Substitutions in a nanobody against a polyhydroxyalkanoic acid system family protein

The target was a polyhydroxyalkanoic acid system family protein from Burkholderiales.

Target sequence: MPVLHIRRSHALGLDRARELAARWTAEAEARFGMRCSPQPGEGADIVRFQRSGVQGELRVAADCFSLEARLGLVLGAFAPRIQAEIEANLDQLLAGEAGLPPATP

Starting nanobody, numbered sequentially along the chain: EVKLVESGGGLVQPGGSLRLSCAASGSGSFGFIMGWYRQTPGKQRDLVADINIFGDTKYGDSVKGRFTISRDNTKNTVYLQMNSLKPEDTAVYYCYGRRVLGPNYWGQGTQVTVSS

Co-folded model of the target and the binder:
Amino acid sequence: MPVLHIRRSHALGLDRARELAARWTAEAEARFGMRCSPQPGEGADIVRFQRSGVQGELRVAADCFSLEARLGLVLGAFAPRIQAEIEANLDQLLAGEAGLPPATP
Amino acid sequence: EVKLVESGGGLVQPGGSLRLSCAASGSGSFGFIMGWYRQTPGKQRDLVADINIFGDTKYGDSVKGRFTISRDNTKNTVYLQMNSLKPEDTAVYYCYGRRVLGPNYWGQGTQVTVSS
């Protein structure tokens, strides 16, 4: 059973990282049928996610995102490509945030 | 960079069928969501159909029951079977892919023309 491990450092701070994570979980539920269970913490949040064929957690910290996902048999056949796509998506999101001014609202 | 290559467009009579294909390639091109929008001149692009890596589908109201989207994850390719075509289906059909929270990325478009 393949397990994906993806980690990316960032300088967003916890509040901005939480905003991005909230948007991610909303899309995961709306477009991918996942059930997401956030567990806030003082230094980091854990967001557990699951559906048929995948389960895992996203750790949301002031300076880092850490993703662990366990893939079922069908998606496991594509694990390296899924990991590469998640890494590319996260790099794109973080690059976009690095160019933004501090949040106004 | 992700590249999307559409094929299968053309001219068909009303009531006919066409099958569109869209192959994704390039770094990070697994396509968690892939599908089609279509555009007629002077109008915004409208969703035709999309499909995620789990096989969950969405369809535009005007094509439900007539069009079927499917995907082959081994080939990183998405297909649109278009049956019972009508003149109002005439448009440029754009393949798209979407990352989670990322912008859509688009193909060049393929013309579908339905005329008697």

All structures and effects described here were computed predictions, not measurements.

Round 1 put tyrosine in place of both Phe32 and Asn52 of the binder. Phe32 had packed against the target's Phe32, Glu85 and Ile86, while Asn52 had touched target Phe32 and hydrogen-bonded to the backbone of target Arg31. The predicted verdict was strongly destabilizing for binding. No reliable pose emerged. The larger side chains may have crowded target Phe32, though neither could be blamed alone.

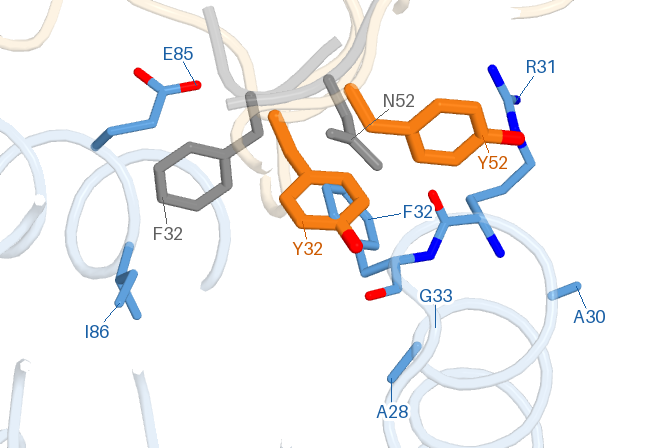
Tyrosines at binder positions 32 and 52, laid onto the earlier pose near target Arg31, Phe32 and Glu85, with old side chains gray, new ones orange and target residues blue. Dashes in these pictures mark polar contacts in a single prediction; the text goes by what most predictions agree on, which may be fewer bonds.

Round 2 tried arginine in place of Lys58, a CDR2 residue lying near the like charge of target Arg31. The variant's predicted affinity was higher than that of the starting design, and it became the baseline. Arg58 sat beside the same positive charge, so the contacts did not explain the gain.

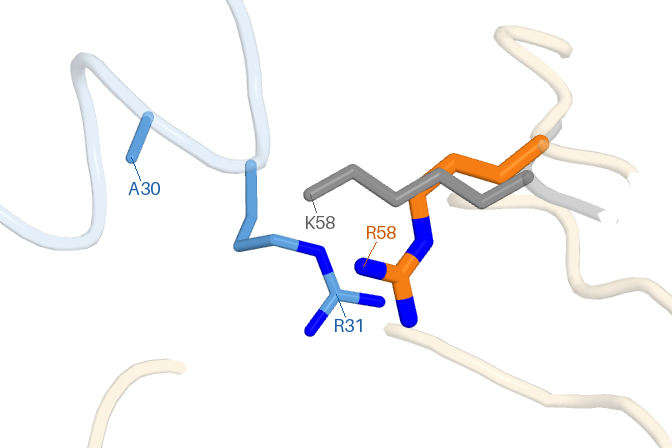
Arginine in place of binder Lys58, with target Ala30 and Arg31.

Round 3 placed threonine at Asn52, the CDR2 residue bonded to the backbone of target Arg31. In the prediction, this seemed to hurt binding. Thr52 still touched target Phe32 but lost the hydrogen bond, probably because its shorter side chain could not reach. Binder Phe30 and Ile53 also lost contact with target Phe78 and Leu75, respectively.

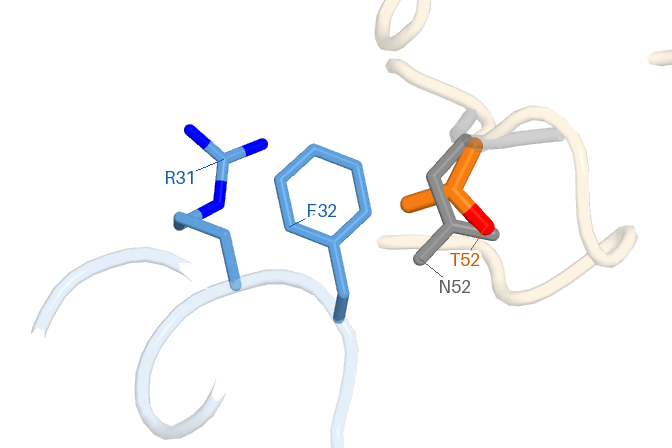
Threonine in place of binder Asn52, with target Arg31 and Phe32.

Round 4 combined threonine in place of Ile33 with aspartate in place of Tyr105. Ile33, in CDR1, had rested on target Arg31 and Phe32; Tyr105, in CDR3, had no steady contact. This binder was predicted to hold the target more loosely than the baseline. Thr33 only grazed those two residues, and Asp105 made no lasting contact. Lost nonpolar packing at 33 was a plausible cause, but the pair was not separated.

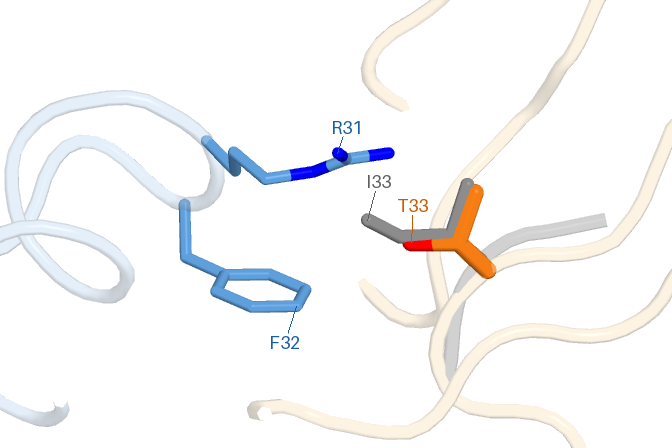
Threonine in place of binder Ile33, with target Arg31 and Phe32.

Round 5 tested leucine in place of Phe32, whose CDR1 ring lay against target Phe32, Ile82, Glu85 and Ile86. The calculation suggested poorer binding. Leu32 held no steady contact, and binder Asn73 and Leu101 lost backbone hydrogen bonds to target Arg81 and Asn89, although Leu101 gained one to Glu27. In this setting, the smaller side chain apparently could not fill the ring's space.

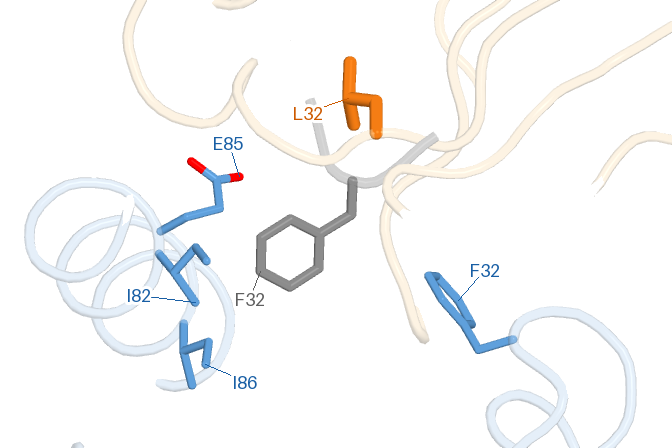
Leucine in place of binder Phe32, with target Phe32, Ile82, Glu85 and Ile86.

Round 6 introduced alanine in place of Phe54 and glutamate in place of Asp56, both in CDR2. Phe54 had packed among target Phe32, Met34, Arg51, Val54 and Leu75, and Asp56 had formed a salt bridge with Arg51. The change was computed to be severely destabilizing for binding. The complex could not be placed with confidence. Glutamate preserved the charge, making the missing ring the likelier, though unproven, cause.

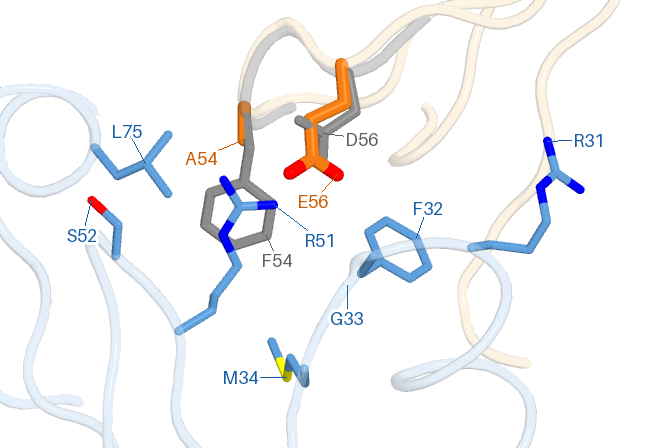
Alanine at binder position 54 and glutamate at 56, laid onto the earlier pose near target Phe32, Met34, Arg51 and Leu75.

Round 7 put lysine in place of Gly31 and leucine in place of Phe32. The glycine had no steady contact, while the ring touched target Phe32, Ile82, Glu85 and Ile86. Predicted affinity was higher than the baseline's, and both substitutions were carried forward. Lys31 lay along target Glu85 and formed a salt bridge with it, Leu32 packed on target Phe32 and Glu85, and binder Ile53 reached target Ile82. Since leucine alone had hurt the same baseline, lysine made the difference, perhaps by holding CDR1 against the helix.

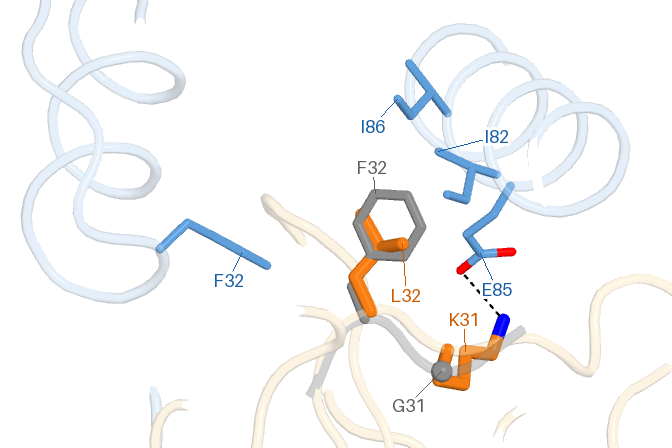
Lysine at binder position 31 and leucine at 32, with target Phe32, Ile82, Glu85 and Ile86.

Round 8 paired tyrosine in place of Ile33 with alanine in place of Arg99. Ile33 had touched target Arg31 and Phe32. Arg99, in CDR3, had run along target Glu85, Ala88 and Asn89, with a salt bridge to Glu85 and a hydrogen bond to Gln92. The pair seemed to hurt modelled binding badly. Tyr33 added contact with target Glu27, but Ala99 retained only Asn89, and binder Val100 lost its backbone bond to that residue. Either the shortened side chain or the added bulk could have unsettled CDR3.

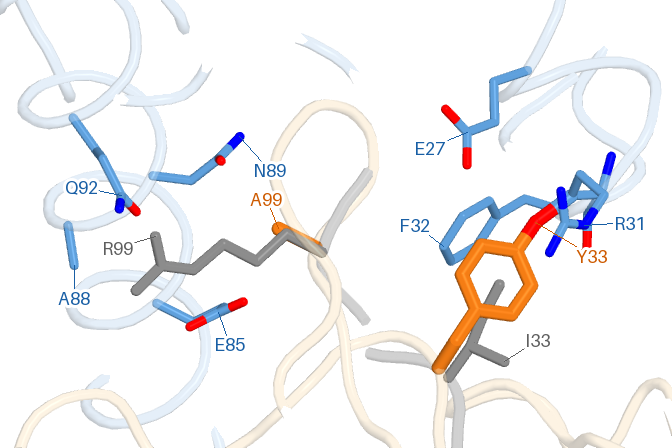
Tyrosine at binder position 33 and alanine at 99, with target Glu27, Arg31, Phe32, Glu85, Asn89 and Gln92.

Round 9 tried tyrosine in place of Phe54 and glutamine in place of Asp56, altering the ring beside target Met34 and Leu75 and the acid paired with target Arg51. The variant was expected to bind far more loosely. It yielded no trustworthy pose. A hydroxyl in a largely nonpolar pocket, the loss of the negative charge, or both might have been responsible.

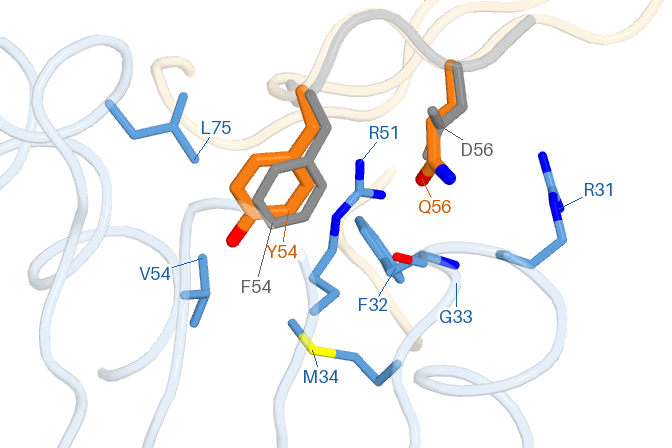
Tyrosine at binder position 54 and glutamine at 56, laid onto the earlier pose near target Met34, Arg51, Val54 and Leu75.

Round 10 tested valine in place of Phe30, a CDR1 residue packed against target Phe78, Arg81 and Ile82. The modelling suggested much poorer binding. No dependable pose was found. Valine is also nonpolar, so this patch probably needed the reach and flat face of the ring as well.

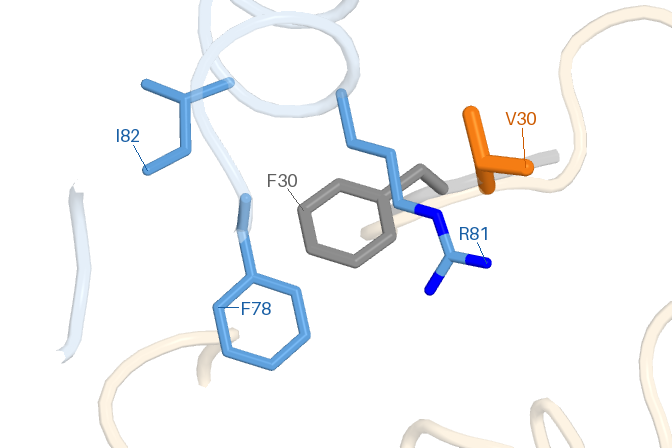
Valine in place of binder Phe30, with target Phe78, Arg81 and Ile82.

Round 11 put methionine in place of Leu101 and leucine in place of Gly102, both in CDR3. Leu101 had touched target Arg23, Trp24, Glu27 and Leu93, with a backbone bond to Asn89; Gly102 had no steady contact. The predicted verdict was stabilizing for binding, and the pair joined the baseline. Met101 reached target Leu20 while keeping Arg23, Trp24 and Leu93, and Leu102 packed on target Gln92 and Leu93. Wider nonpolar coverage apparently outweighed the loss of binder Arg99's salt bridge to Glu85, though the credit could not be divided.

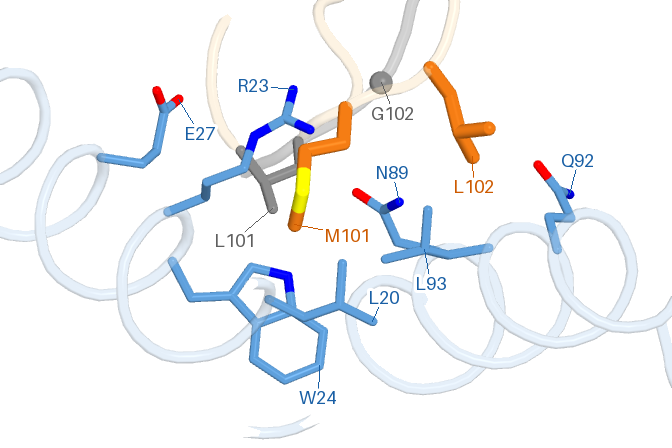
Methionine at binder position 101 and leucine at 102, with target Leu20, Arg23, Trp24, Gln92 and Leu93.

Round 12 placed phenylalanine at Val100, which had touched target Glu27 and bonded through its backbone to Asn89. Predicted affinity was about the same, and the baseline kept valine. Phe100 preserved both contacts and added target Arg23, Trp24 and Leu93, but binder Met101 lost Trp24. The neighbors seemed to compete for one surface.

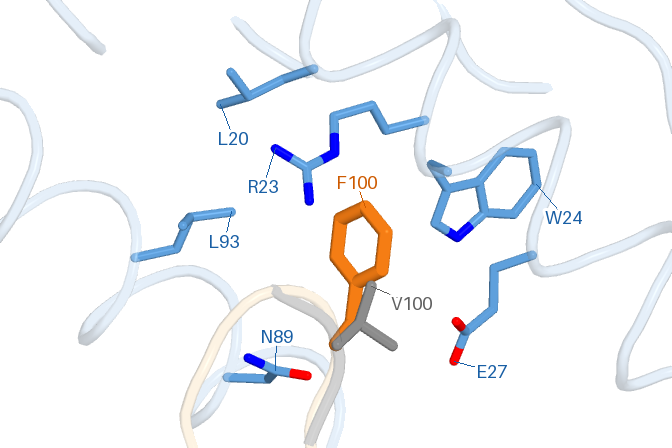
Phenylalanine in place of binder Val100, with target Arg23, Trp24, Glu27, Asn89 and Leu93.

Round 13 combined glutamate in place of Phe30 with leucine in place of Arg99. Phe30 had rested on target Phe78 and Arg81, and Arg99 had hydrogen-bonded to target Gln92. The prediction was that binding suffered greatly. The pose became uncertain. Glutamate lacked the ring and leucine's side chain could not hydrogen-bond, so either might have contributed.

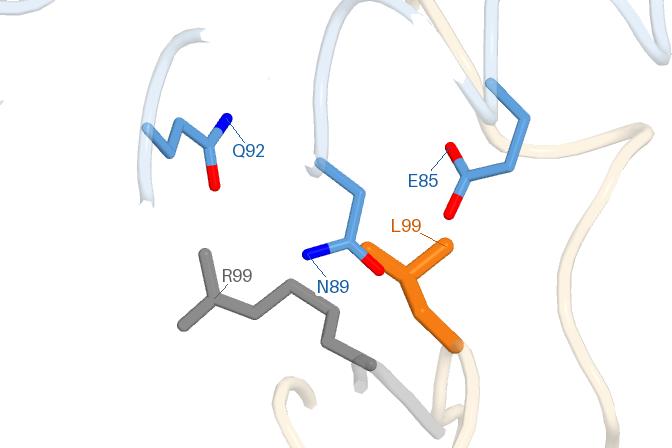
Leucine in place of binder Arg99, laid onto the earlier pose near target Glu85, Asn89 and Gln92.

Round 14 introduced tyrosine in place of Asp50 and glycine in place of Arg98. Asp50, in CDR2, had formed a salt bridge with target Arg31. Arg98, in CDR3, had formed one with target Glu27 while lying near Arg31. This binder was modelled as binding far more loosely than the baseline. No convincing pose remained. Removing two charge pairs from the same helix probably outweighed any relief of repulsion with Arg31.

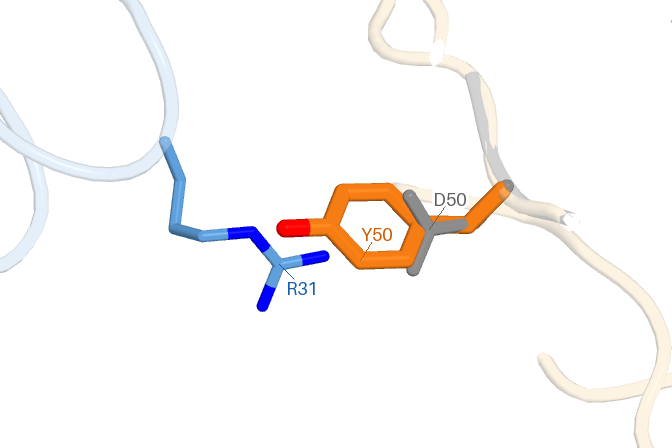
Tyrosine in place of binder Asp50, laid onto the earlier pose near target Arg31.

Round 15 tried lysine in place of Phe30, the ring against target Phe78 and Arg81. The calculation pointed to much poorer binding. Again the binder could not be reliably positioned. Repulsion from Arg81 was possible, but loss of the ring was common to the valine, glutamate and lysine variants and was the simpler explanation.

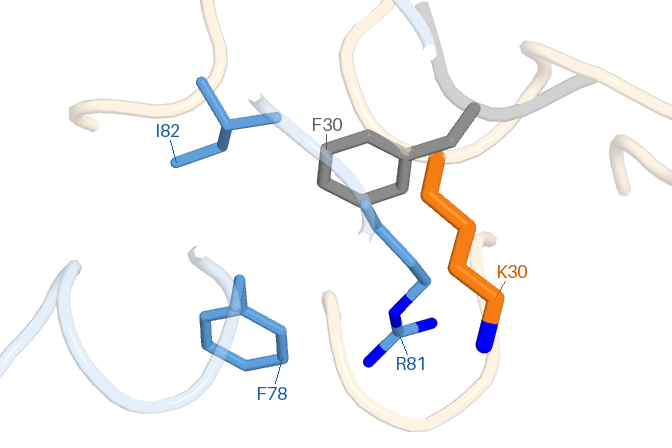
Lysine in place of binder Phe30, laid onto the earlier pose near target Phe78, Arg81 and Ile82.

Round 16 put tyrosine in place of Leu32 and valine in place of Leu102. Leu32 had touched target Phe32, Ile82 and Glu85, and Leu102 had touched target Gln92 and Leu93. The computed verdict was strongly destabilizing for binding. Tyr32 traded Ile82 for Ile86, hydrogen-bonding to its backbone, and binder Ile53 also lost Ile82. Val102 kept both partners, and binder Arg99 regained its salt bridge. These contacts did not readily explain so large a drop.

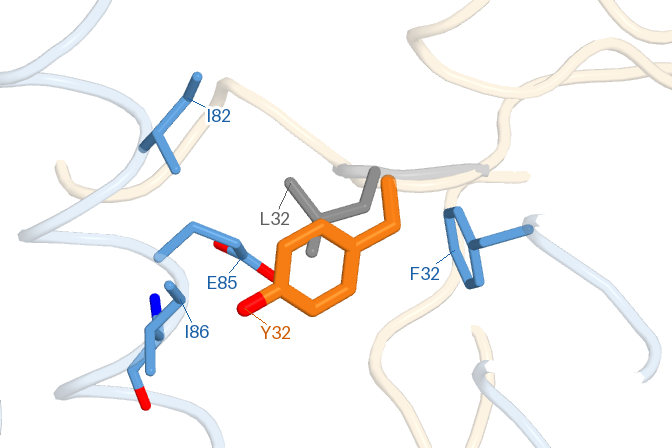
Tyrosine in place of binder Leu32, with target Phe32, Ile82, Glu85 and Ile86.

Round 17 paired methionine in place of Ile33 with leucine in place of Phe54. Ile33 had packed on target Arg31 and Phe32, and Phe54 on target Phe32, Met34, Arg51, Val54 and Leu75. Predicted affinity was far lower than the baseline's. The pose shifted, with Met33 keeping only Arg31 and Leu54 only Arg51 and Leu75. Both had let go of target Phe32, suggesting that shape mattered here as well as nonpolar character.

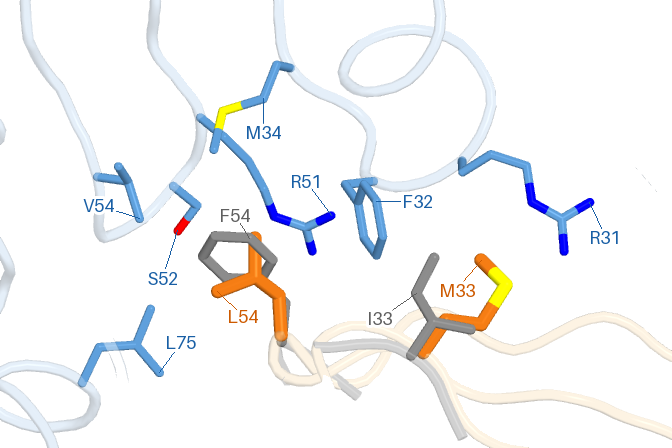
Methionine at binder position 33 and leucine at 54, with target Arg31, Phe32, Met34, Arg51, Val54 and Leu75.

The best design was the baseline from round 11, carrying Lys31, Leu32, Arg58, Met101 and Leu102. It had a confidently modelled interface and was predicted to bind far better than the start.

Final sequence: EVKLVESGGGLVQPGGSLRLSCAASGSGSFKLIMGWYRQTPGKQRDLVADINIFGDTRYGDSVKGRFTISRDNTKNTVYLQMNSLKPEDTAVYYCYGRRVMLPNYWGQGTQVTVSS

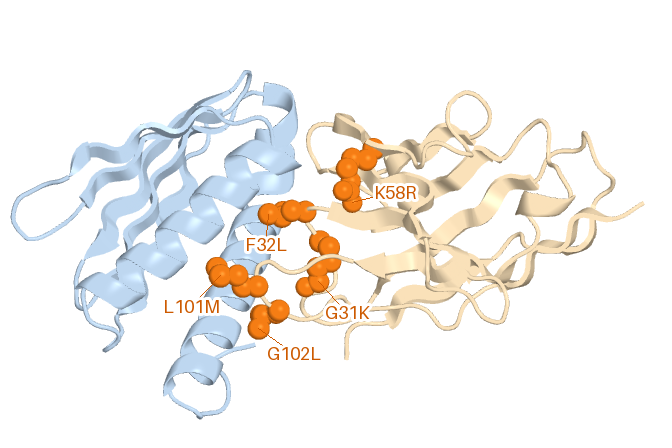
The final complex, with the target pale blue, the binder pale orange and side chains that differ from the start as orange spheres.

Overall, the predictions favored a binder with phenylalanine at 30 against target Phe78 and Arg81, and a cluster of Leu32, Ile33, Asn52 and Phe54 around target Phe32, with Asn52 bonded to the target backbone. They favored long nonpolar side chains at 101 and 102 over target Leu20, Trp24 and Leu93, while extra bulk at 100 added nothing. The preferred charges were complementary: binder Lys31 with target Glu85, Asp50 with Arg31, Asp56 with Arg51, and Arg98 with Glu27. Arginine was also preferred at 99, near target Gln92, and for unclear reasons at 58.

The predictions argued against removing the ring at 30, replacing Asn52, or using leucine at 32 without Lys31. Tyrosine at 32 and changes at 33, 50, 54, 56, 98 and 99 also fared poorly, but were tested only in pairs, so their individual costs remained uncertain.